Designing a Minibinder for Phosphopantetheine Adenylyltransferase

The target was phosphopantetheine adenylyltransferase from the Terrabacteria group.

Target sequence: MKKRAIYPGSFDPVTNGHIDIVTRASNIFDEICIGVTQNQDKTSLFTIEERIALLQTCFESNSKIIIESFNGLLVDFAQSKKINTIIRGLRAVSDFDFEFQMSLTNRKLYNQLDTVFLMTDAKYSYLSSSLVKKLAFYKGDVSIFVPECVEDALKKGHHNE

Starting binder sequence: MTELQKLIKEFVESGGENFKELKDYLFENPEAVIKQISKKEFKYLLKGAKKYYKDLDSEQQNVVENIFAILGYNDKDEIEDILSQ

Predicted starting complex, target first:
């Protein structure tokens, strides 16, 4: 059986930190489902379709990558896909308490579910989609933090919204 | 009122003083959050949390963030953005 895992997130937008995690995970798993969440309480910078399209561009040459959107709880999505492994990235020590509790909670809700943590490259330790959005809003340089397709998408006027 | 609802009410009203009790309860009973928190109660938690979130220490903030994680928010930074508005 293939080793399958889910890498969940909003990816609004995808960053070089996310790409680093997927690249590292590709050395471990045979298939990685990037699960794009649709959160209802926050207006995303990019539509769900735009986020999926950017991810597809980033991973078009990697046959291990499947990209799907989902609503609701991660544990329900994992169960529906019959995937028992979640990938999470750890950037800094301050993330560990949150990620540890989230993983224990998810396992309690779906006992077969387990979480694999992967460490990002140190140069991405404080990189987030939120940081990228803030930099773009203030017209800062994002080129070292995101793929070219994301930088281009940000320049096409999304940061004016 | 359920035990979870009482713990959430105390957390909101005290500015997070009972964070340890709430944390212990959530760890033992994460399904209770899903089953017992109505939209009205979620709005109450959110409104209260926004008022004092930045004044909480990191451990207290983590408890608030874990409630949101149980409710389907997968990104800590996203939760922080919501709570900082």
């Amino acid at each position: 059986m293939k080793k399958r895992a889910i890498y969940p997130g909003s990816f609004d937008p995808v960053t070089n930190g996310h790409i680093d995690i997927v690249t590292r995970a590709s050395n471990i798993f045979d298939e990685i489902c990037i699960g794009v969440t649709q959160n209802q309480d926050k207006t995303s910078l990019f539509t769900i379709e735009e986020r999926i399209a950017l991810l597809q561009t980033c991973f078009e040459s990697n046959s291990k990558i499947i990209i799907e959107s989902f609503n609701g709880l991660l544990v329900d999505f994992a169960q529906s896909k019959k995937i028992n492994t979640i990938i999470r990235g750890l950037r800094a020590v301050s993330d560990f308490d949150f990620e540890f509790q989230m993983s224990l909670t998810n396992r309690k809700l779906y006992n077969q579910l387990d979480t694999v943590f992967l460490m990002t490259d140190a140069k991405y330790s404080y990189l987030s989609s939120s940081l990228v959005k803030k930099l773009a809003f203030y017209k800062g340089d994002v080129s070292i933090f995101v793929p070219e397709c994301v930088e281009d998408a940000l320049k096409k006027g999304h940061h004016n919204e | 009122m359920t035990e979870l609802q009482k713990l959430i009410k105390e957390f909101v009203e005290s500015g997070g003083e009972n964070f340890k009790e709430l944390k212990d309860y959530l760890f033992e009973n994460p399904e209770a959050v899903i089953k017992q928190i109505s939209k009205k109660e979620f709005k109450y938690l959110l409104k209260g949390a926004k008022k004092y979130y930045k004044d909480l220490d990191s451990e207290q903030q983590n408890v608030v963030e874990n409630i949101f994680a149980i409710l389907g928010y997968n990104d800590k930074d996203e939760i922080e953005d919501i709570l900082s508005q």

Nothing was measured at the bench; all structures and effects on binding are computed predictions.

The first trial made the change L71N in the binder's fifth helix, where leucine grazed target L73. Predicted binding was reduced. The asparagine found no lasting partner, although binder A69 gained contact with target M102. These small shifts did not explain the loss, and the starting sequence remained the working design.

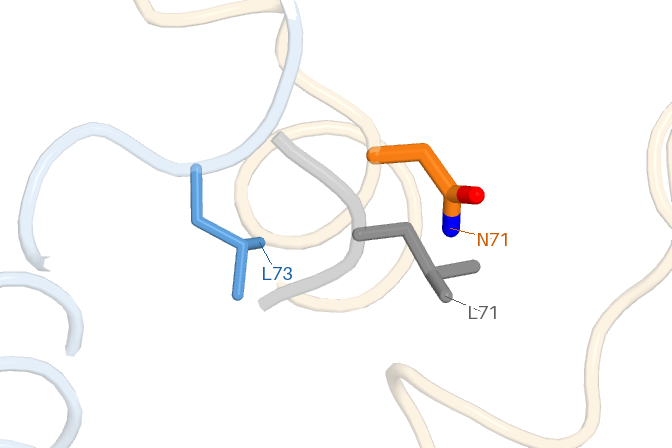
L71N near target L73, with the old side chain gray, the new one orange and target residues blue. These views use one predicted model apiece and draw its polar contacts as dashes; the discussion ignores those that don't recur across predictions.

The second trial replaced the same leucine with tyrosine, L71Y. Predicted binding was essentially unchanged, and the change was not kept. Tyrosine made no persistent target contact either, so the light touch on target L73 appeared dispensable.

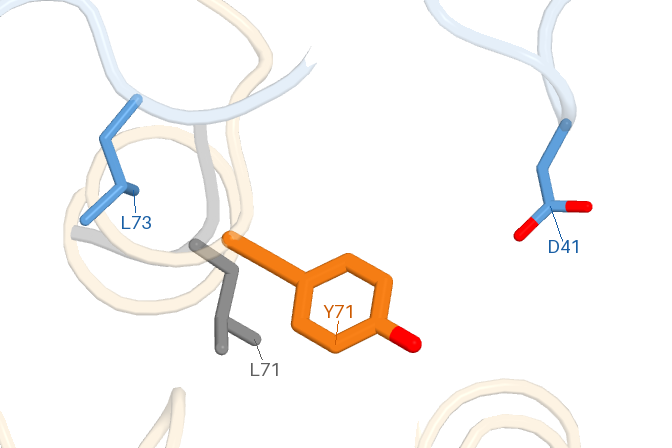
L71Y with target D41 and L73.

Next came I70D, at a helix 5 isoleucine that rested against target T105. This sharply reduced predicted binding and was discarded. The variant could not be placed reliably on the target, perhaps because a short, charged side chain could not supply isoleucine's nonpolar packing.

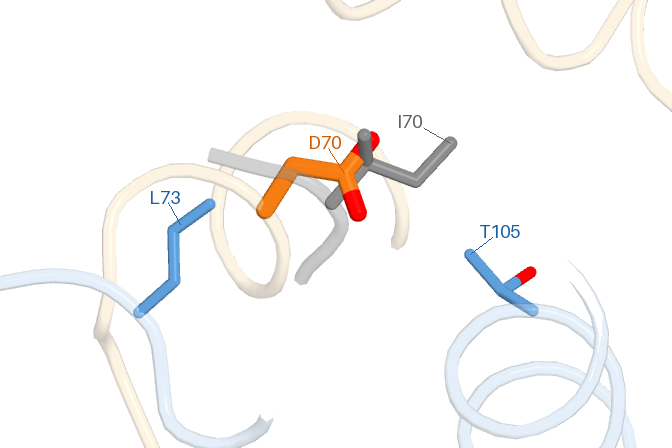
I70D overlaid on the working design's pose, with target L73 and T105.

The fourth trial, A69I, enlarged a neighboring alanine that lay against target F98. Predicted binding stayed about level, so alanine was retained. Isoleucine reached target F98, M102 and T105, while binder N62 and N66 gained hydrogen bonds to target Q101 and T105, respectively. More contacts did not make a better design.

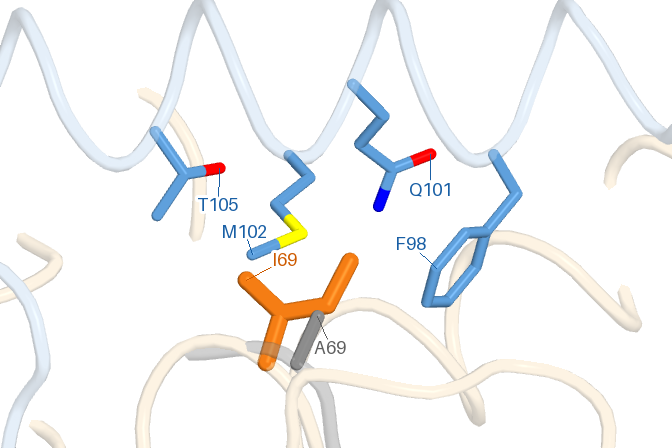
A69I with target F98, Q101, M102 and T105.

Y73N altered the loop after helix 5, where the binder's tyrosine only brushed target F98. Predicted binding was greatly reduced, and tyrosine stayed. No dependable binding arrangement emerged. So light a contact could hardly explain this, though the ring may have supported the loop's shape.

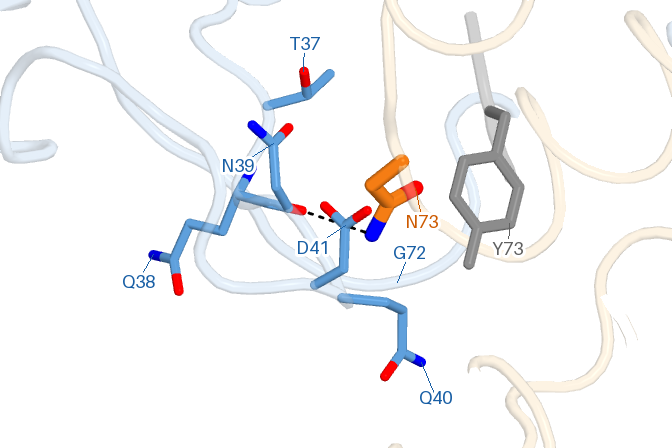
Y73N beside target T37, Q38, N39, Q40, D41 and G72.

The sixth trial combined N74I, E78L and D81Y. The binder's loop residue N74 had a backbone hydrogen bond to target R88, and in helix 6, E78 and D81 hydrogen-bonded to target S10 and S130, respectively. The set was rejected after a large reduction in predicted binding. The complex became uncertain, possibly because hydrophobic side chains suited this polar surface poorly, but no single change could be blamed.

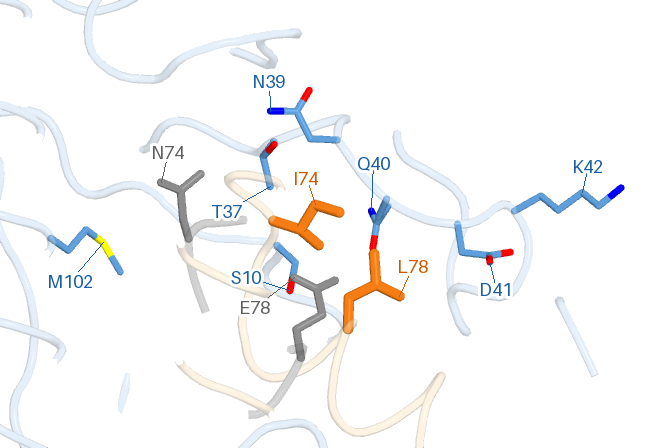
E78L and N74I with target S10, T37, N39, Q40, D41, K42 and M102.

Another trial joined I34F, A69G and E78S. Originally, I34 in helix 3 contacted target L73 and L109, A69 met target F98, and E78 bonded to target S10. Together they reduced predicted binding and were dropped. Phenylalanine kept only target L73, glycine skimmed target F98 and M102, and serine hydrogen-bonded to target S10 and Q40. Thinner nonpolar packing was a possible cause, though the effects could not be separated.

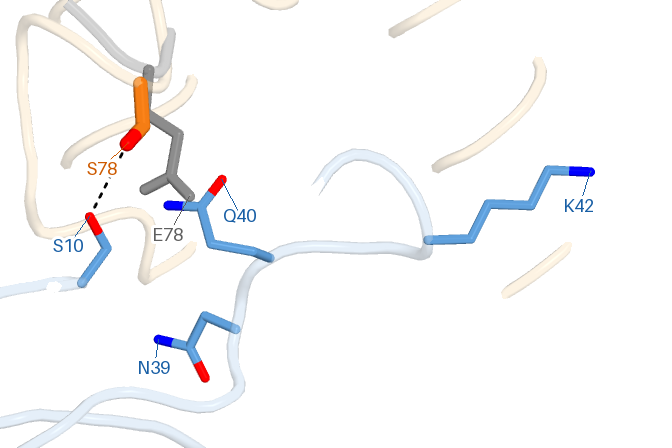
E78S with target S10, N39, Q40 and K42.

E28R reversed the charge of a helix 2 residue in glancing contact with target K108. Predicted binding hardly moved, and glutamate was kept. Arginine touched the lysine just as lightly, suggesting that charge mattered little here.

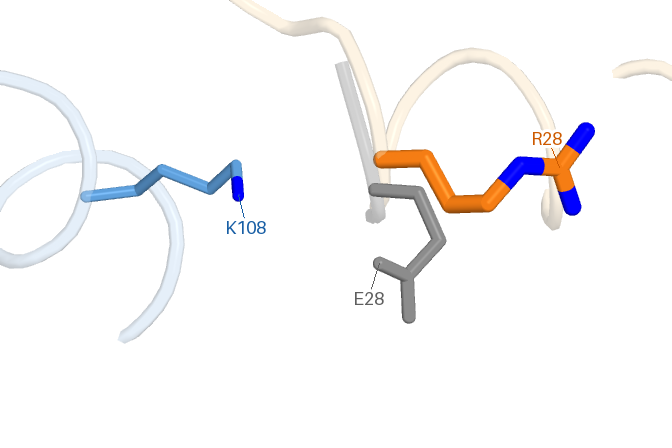
E28R beside target K108.

The ninth trial was N66L, at a helix 5 asparagine that lay against target Q101. Predicted binding improved, and this variant became the working design. Leucine contacted both Q101 and T105 on the target, and binder F27 gained the same two partners. A nonpolar side chain probably fitted better against the carbon-bearing parts of these polar residues.

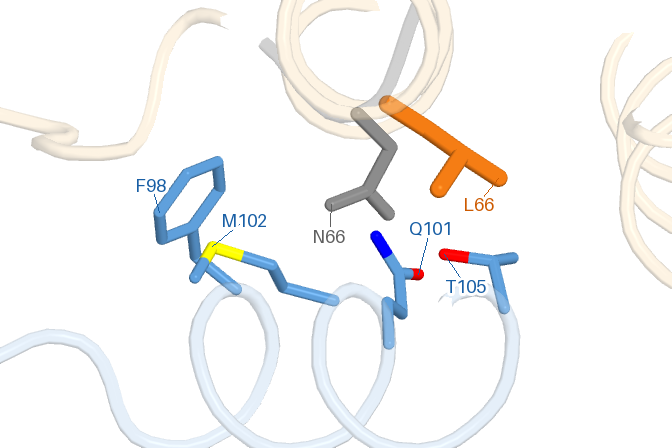
N66L with target F98, Q101, M102 and T105.

On this background, I70A shortened the side chain resting on target T105. A steep reduction in predicted binding followed, so isoleucine stayed. Alanine only grazed target L73; binder F27 lost target Q101 and T105, and binder I34 lost target L109. Together with I70D, this suggested that nonpolar bulk at position 70 seated the surrounding interface.

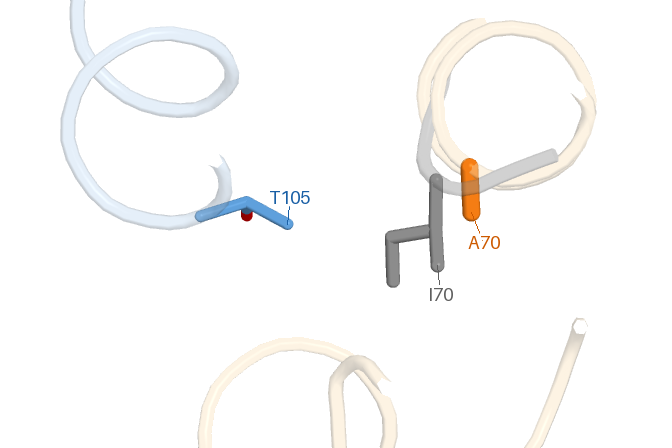
I70A near target T105.

A69G was then tried alone, removing the methyl group that met target F98. It left predicted binding about the same and was not adopted. Glycine lightly touched target F98 and M102, and binder N74 lost contact with M102. Since isoleucine had also been neutral, position 69 seemed tolerant of size.

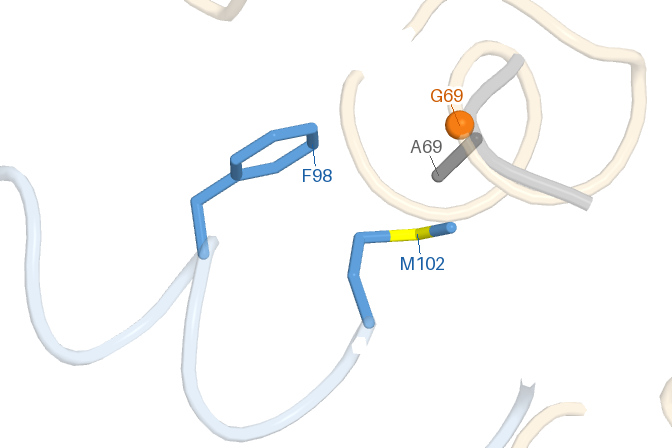
A69G with target F98 and M102.

The twelfth trial, D77Y, replaced a helix 6 aspartate that formed a salt bridge with target R91. Predicted binding was reduced, and aspartate was retained. Tyrosine lay against target R91, D95 and S128 and hydrogen-bonded to D95, while binder P30 gained target T105 and binder F27 lost it. The broader contact apparently could not make up for the missing charge pair.

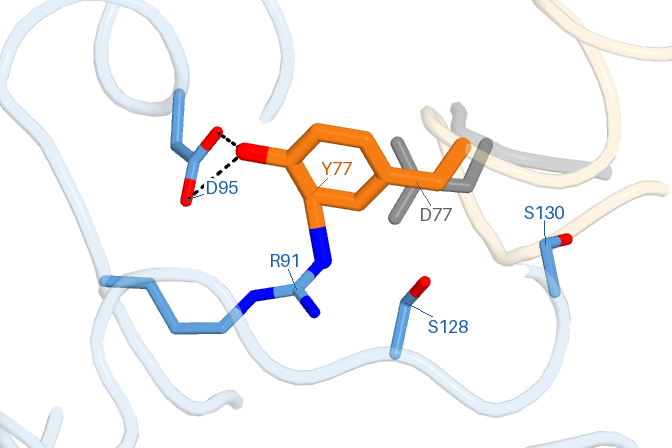
D77Y with target R91, D95, S128 and S130.

N74S shortened the loop asparagine, which in the working design contacted target L74 and M102 and bonded through its backbone to target R88. This too reduced predicted binding and was set aside. Serine preserved the backbone bond but lost the other two contacts, suggesting that the side chain's reach mattered. Among other shifts, binder F27 left target Q101 and T105, and binder E78 came near the like-charged target D12.

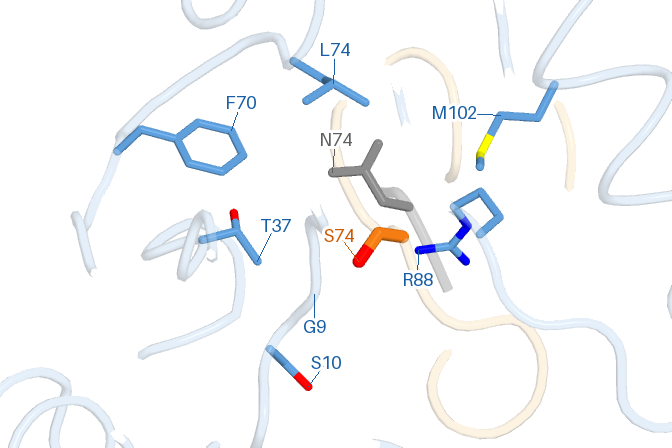
N74S with target G9, S10, T37, F70, L74, R88 and M102.

F27L changed a helix 2 phenylalanine that spanned target Q101, L104 and T105. With improved predicted binding, it joined N66L in the working design. Leucine kept only Q101, while binder P30 gained target T105. The smaller side chain may have let the helices settle more comfortably, although the contacts alone did not account for the gain.

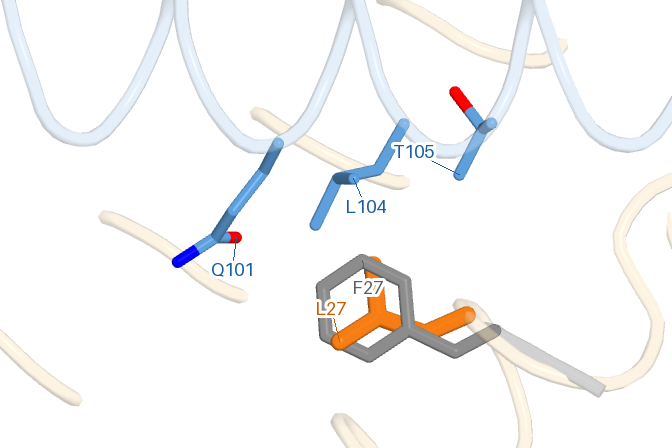
F27L with target Q101, L104 and T105.

The fifteenth trial brought together I67L, A69G and I82D. Neither I67 in helix 5 nor I82 in helix 6 had a regular target partner, while A69 now contacted target F98 and M102. Predicted binding improved, and all three entered the working design. Binder L67 still had no partner, G69 skimmed target F98 and M102, and D82 brushed target Q40 and T43. Binder K43 also approached the like-charged target K42. These contacts offered no clear explanation, and although A69G had earlier been neutral alone, credit could go only to the combination.

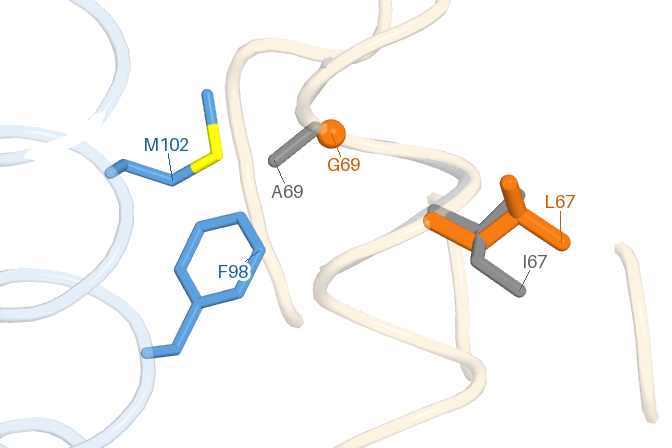
A69G and I67L with target F98 and M102.

L71F returned to the leucine that grazed target L73. Predicted binding was severely reduced, and leucine stayed. The variant had no trustworthy placement on the target. Ring size alone was an unlikely explanation, since tyrosine had been tolerated in the starting design, and the cause remained unclear.

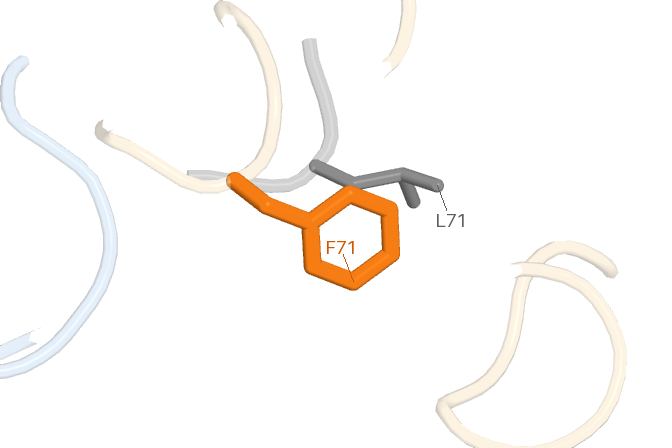
L71F overlaid on the working design's pose, with no target residue close enough to be drawn.

E28D shortened the helix 2 glutamate, which by now formed a salt bridge with target K108. There was no appreciable change in predicted binding, and the working design stood. Aspartate made only faint contact with K108, and binder K43 no longer lay near target K42. As with E28R, the pairing with K108 seemed to contribute little.

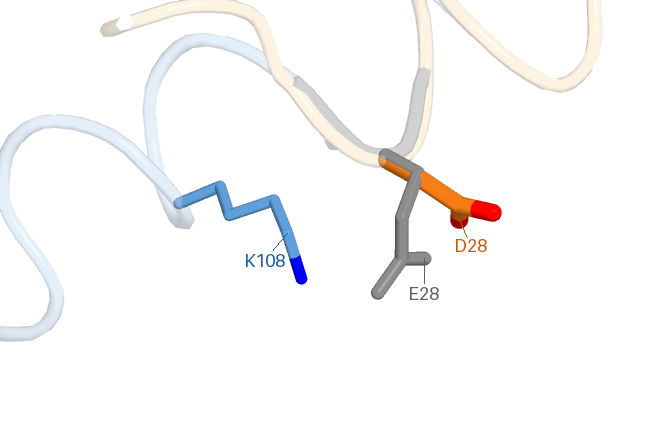
E28D beside target K108.

The best design was therefore that of the fifteenth trial, carrying F27L, N66L, I67L, A69G and I82D. Its predicted binding was greatly improved over the start, and its interface was modelled with confidence.

Final binder sequence: MTELQKLIKEFVESGGENFKELKDYLLENPEAVIKQISKKEFKYLLKGAKKYYKDLDSEQQNVVELLFGILGYNDKDEIEDDLSQ

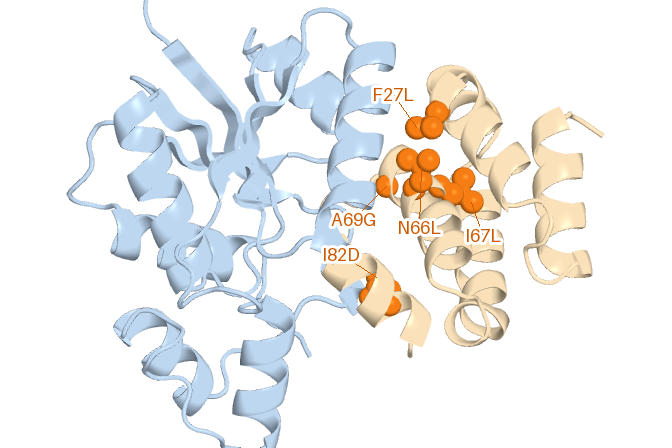
The final complex, with the target pale blue, the binder pale orange and side chains that differ from the start as orange spheres.

For this target, the predictions favor nonpolar side chains against its helical surface around Q101, T105 and L109. On the binder, that means isoleucine at 70 and leucines at 66 and 27, with P30 and I34 extending the contact to target L109. They also favor keeping the binder's Y73 and N74 in the loop, and an acidic residue at 77 opposite target R91. Binder D75, E78 and D81 supply further polar bonds to target R88, S10 and S130, though none was tested alone.

The predictions argue against shrinking or charging binder position 70, shortening 73 or 74, and trading the polar residues of the loop and helix 6 for hydrophobic ones. Position 71 calls for caution despite its slight contact, and asparagine and phenylalanine are best avoided there. Positions 28 and 69 appear permissive, and added contacts alone are no assurance of better predicted binding.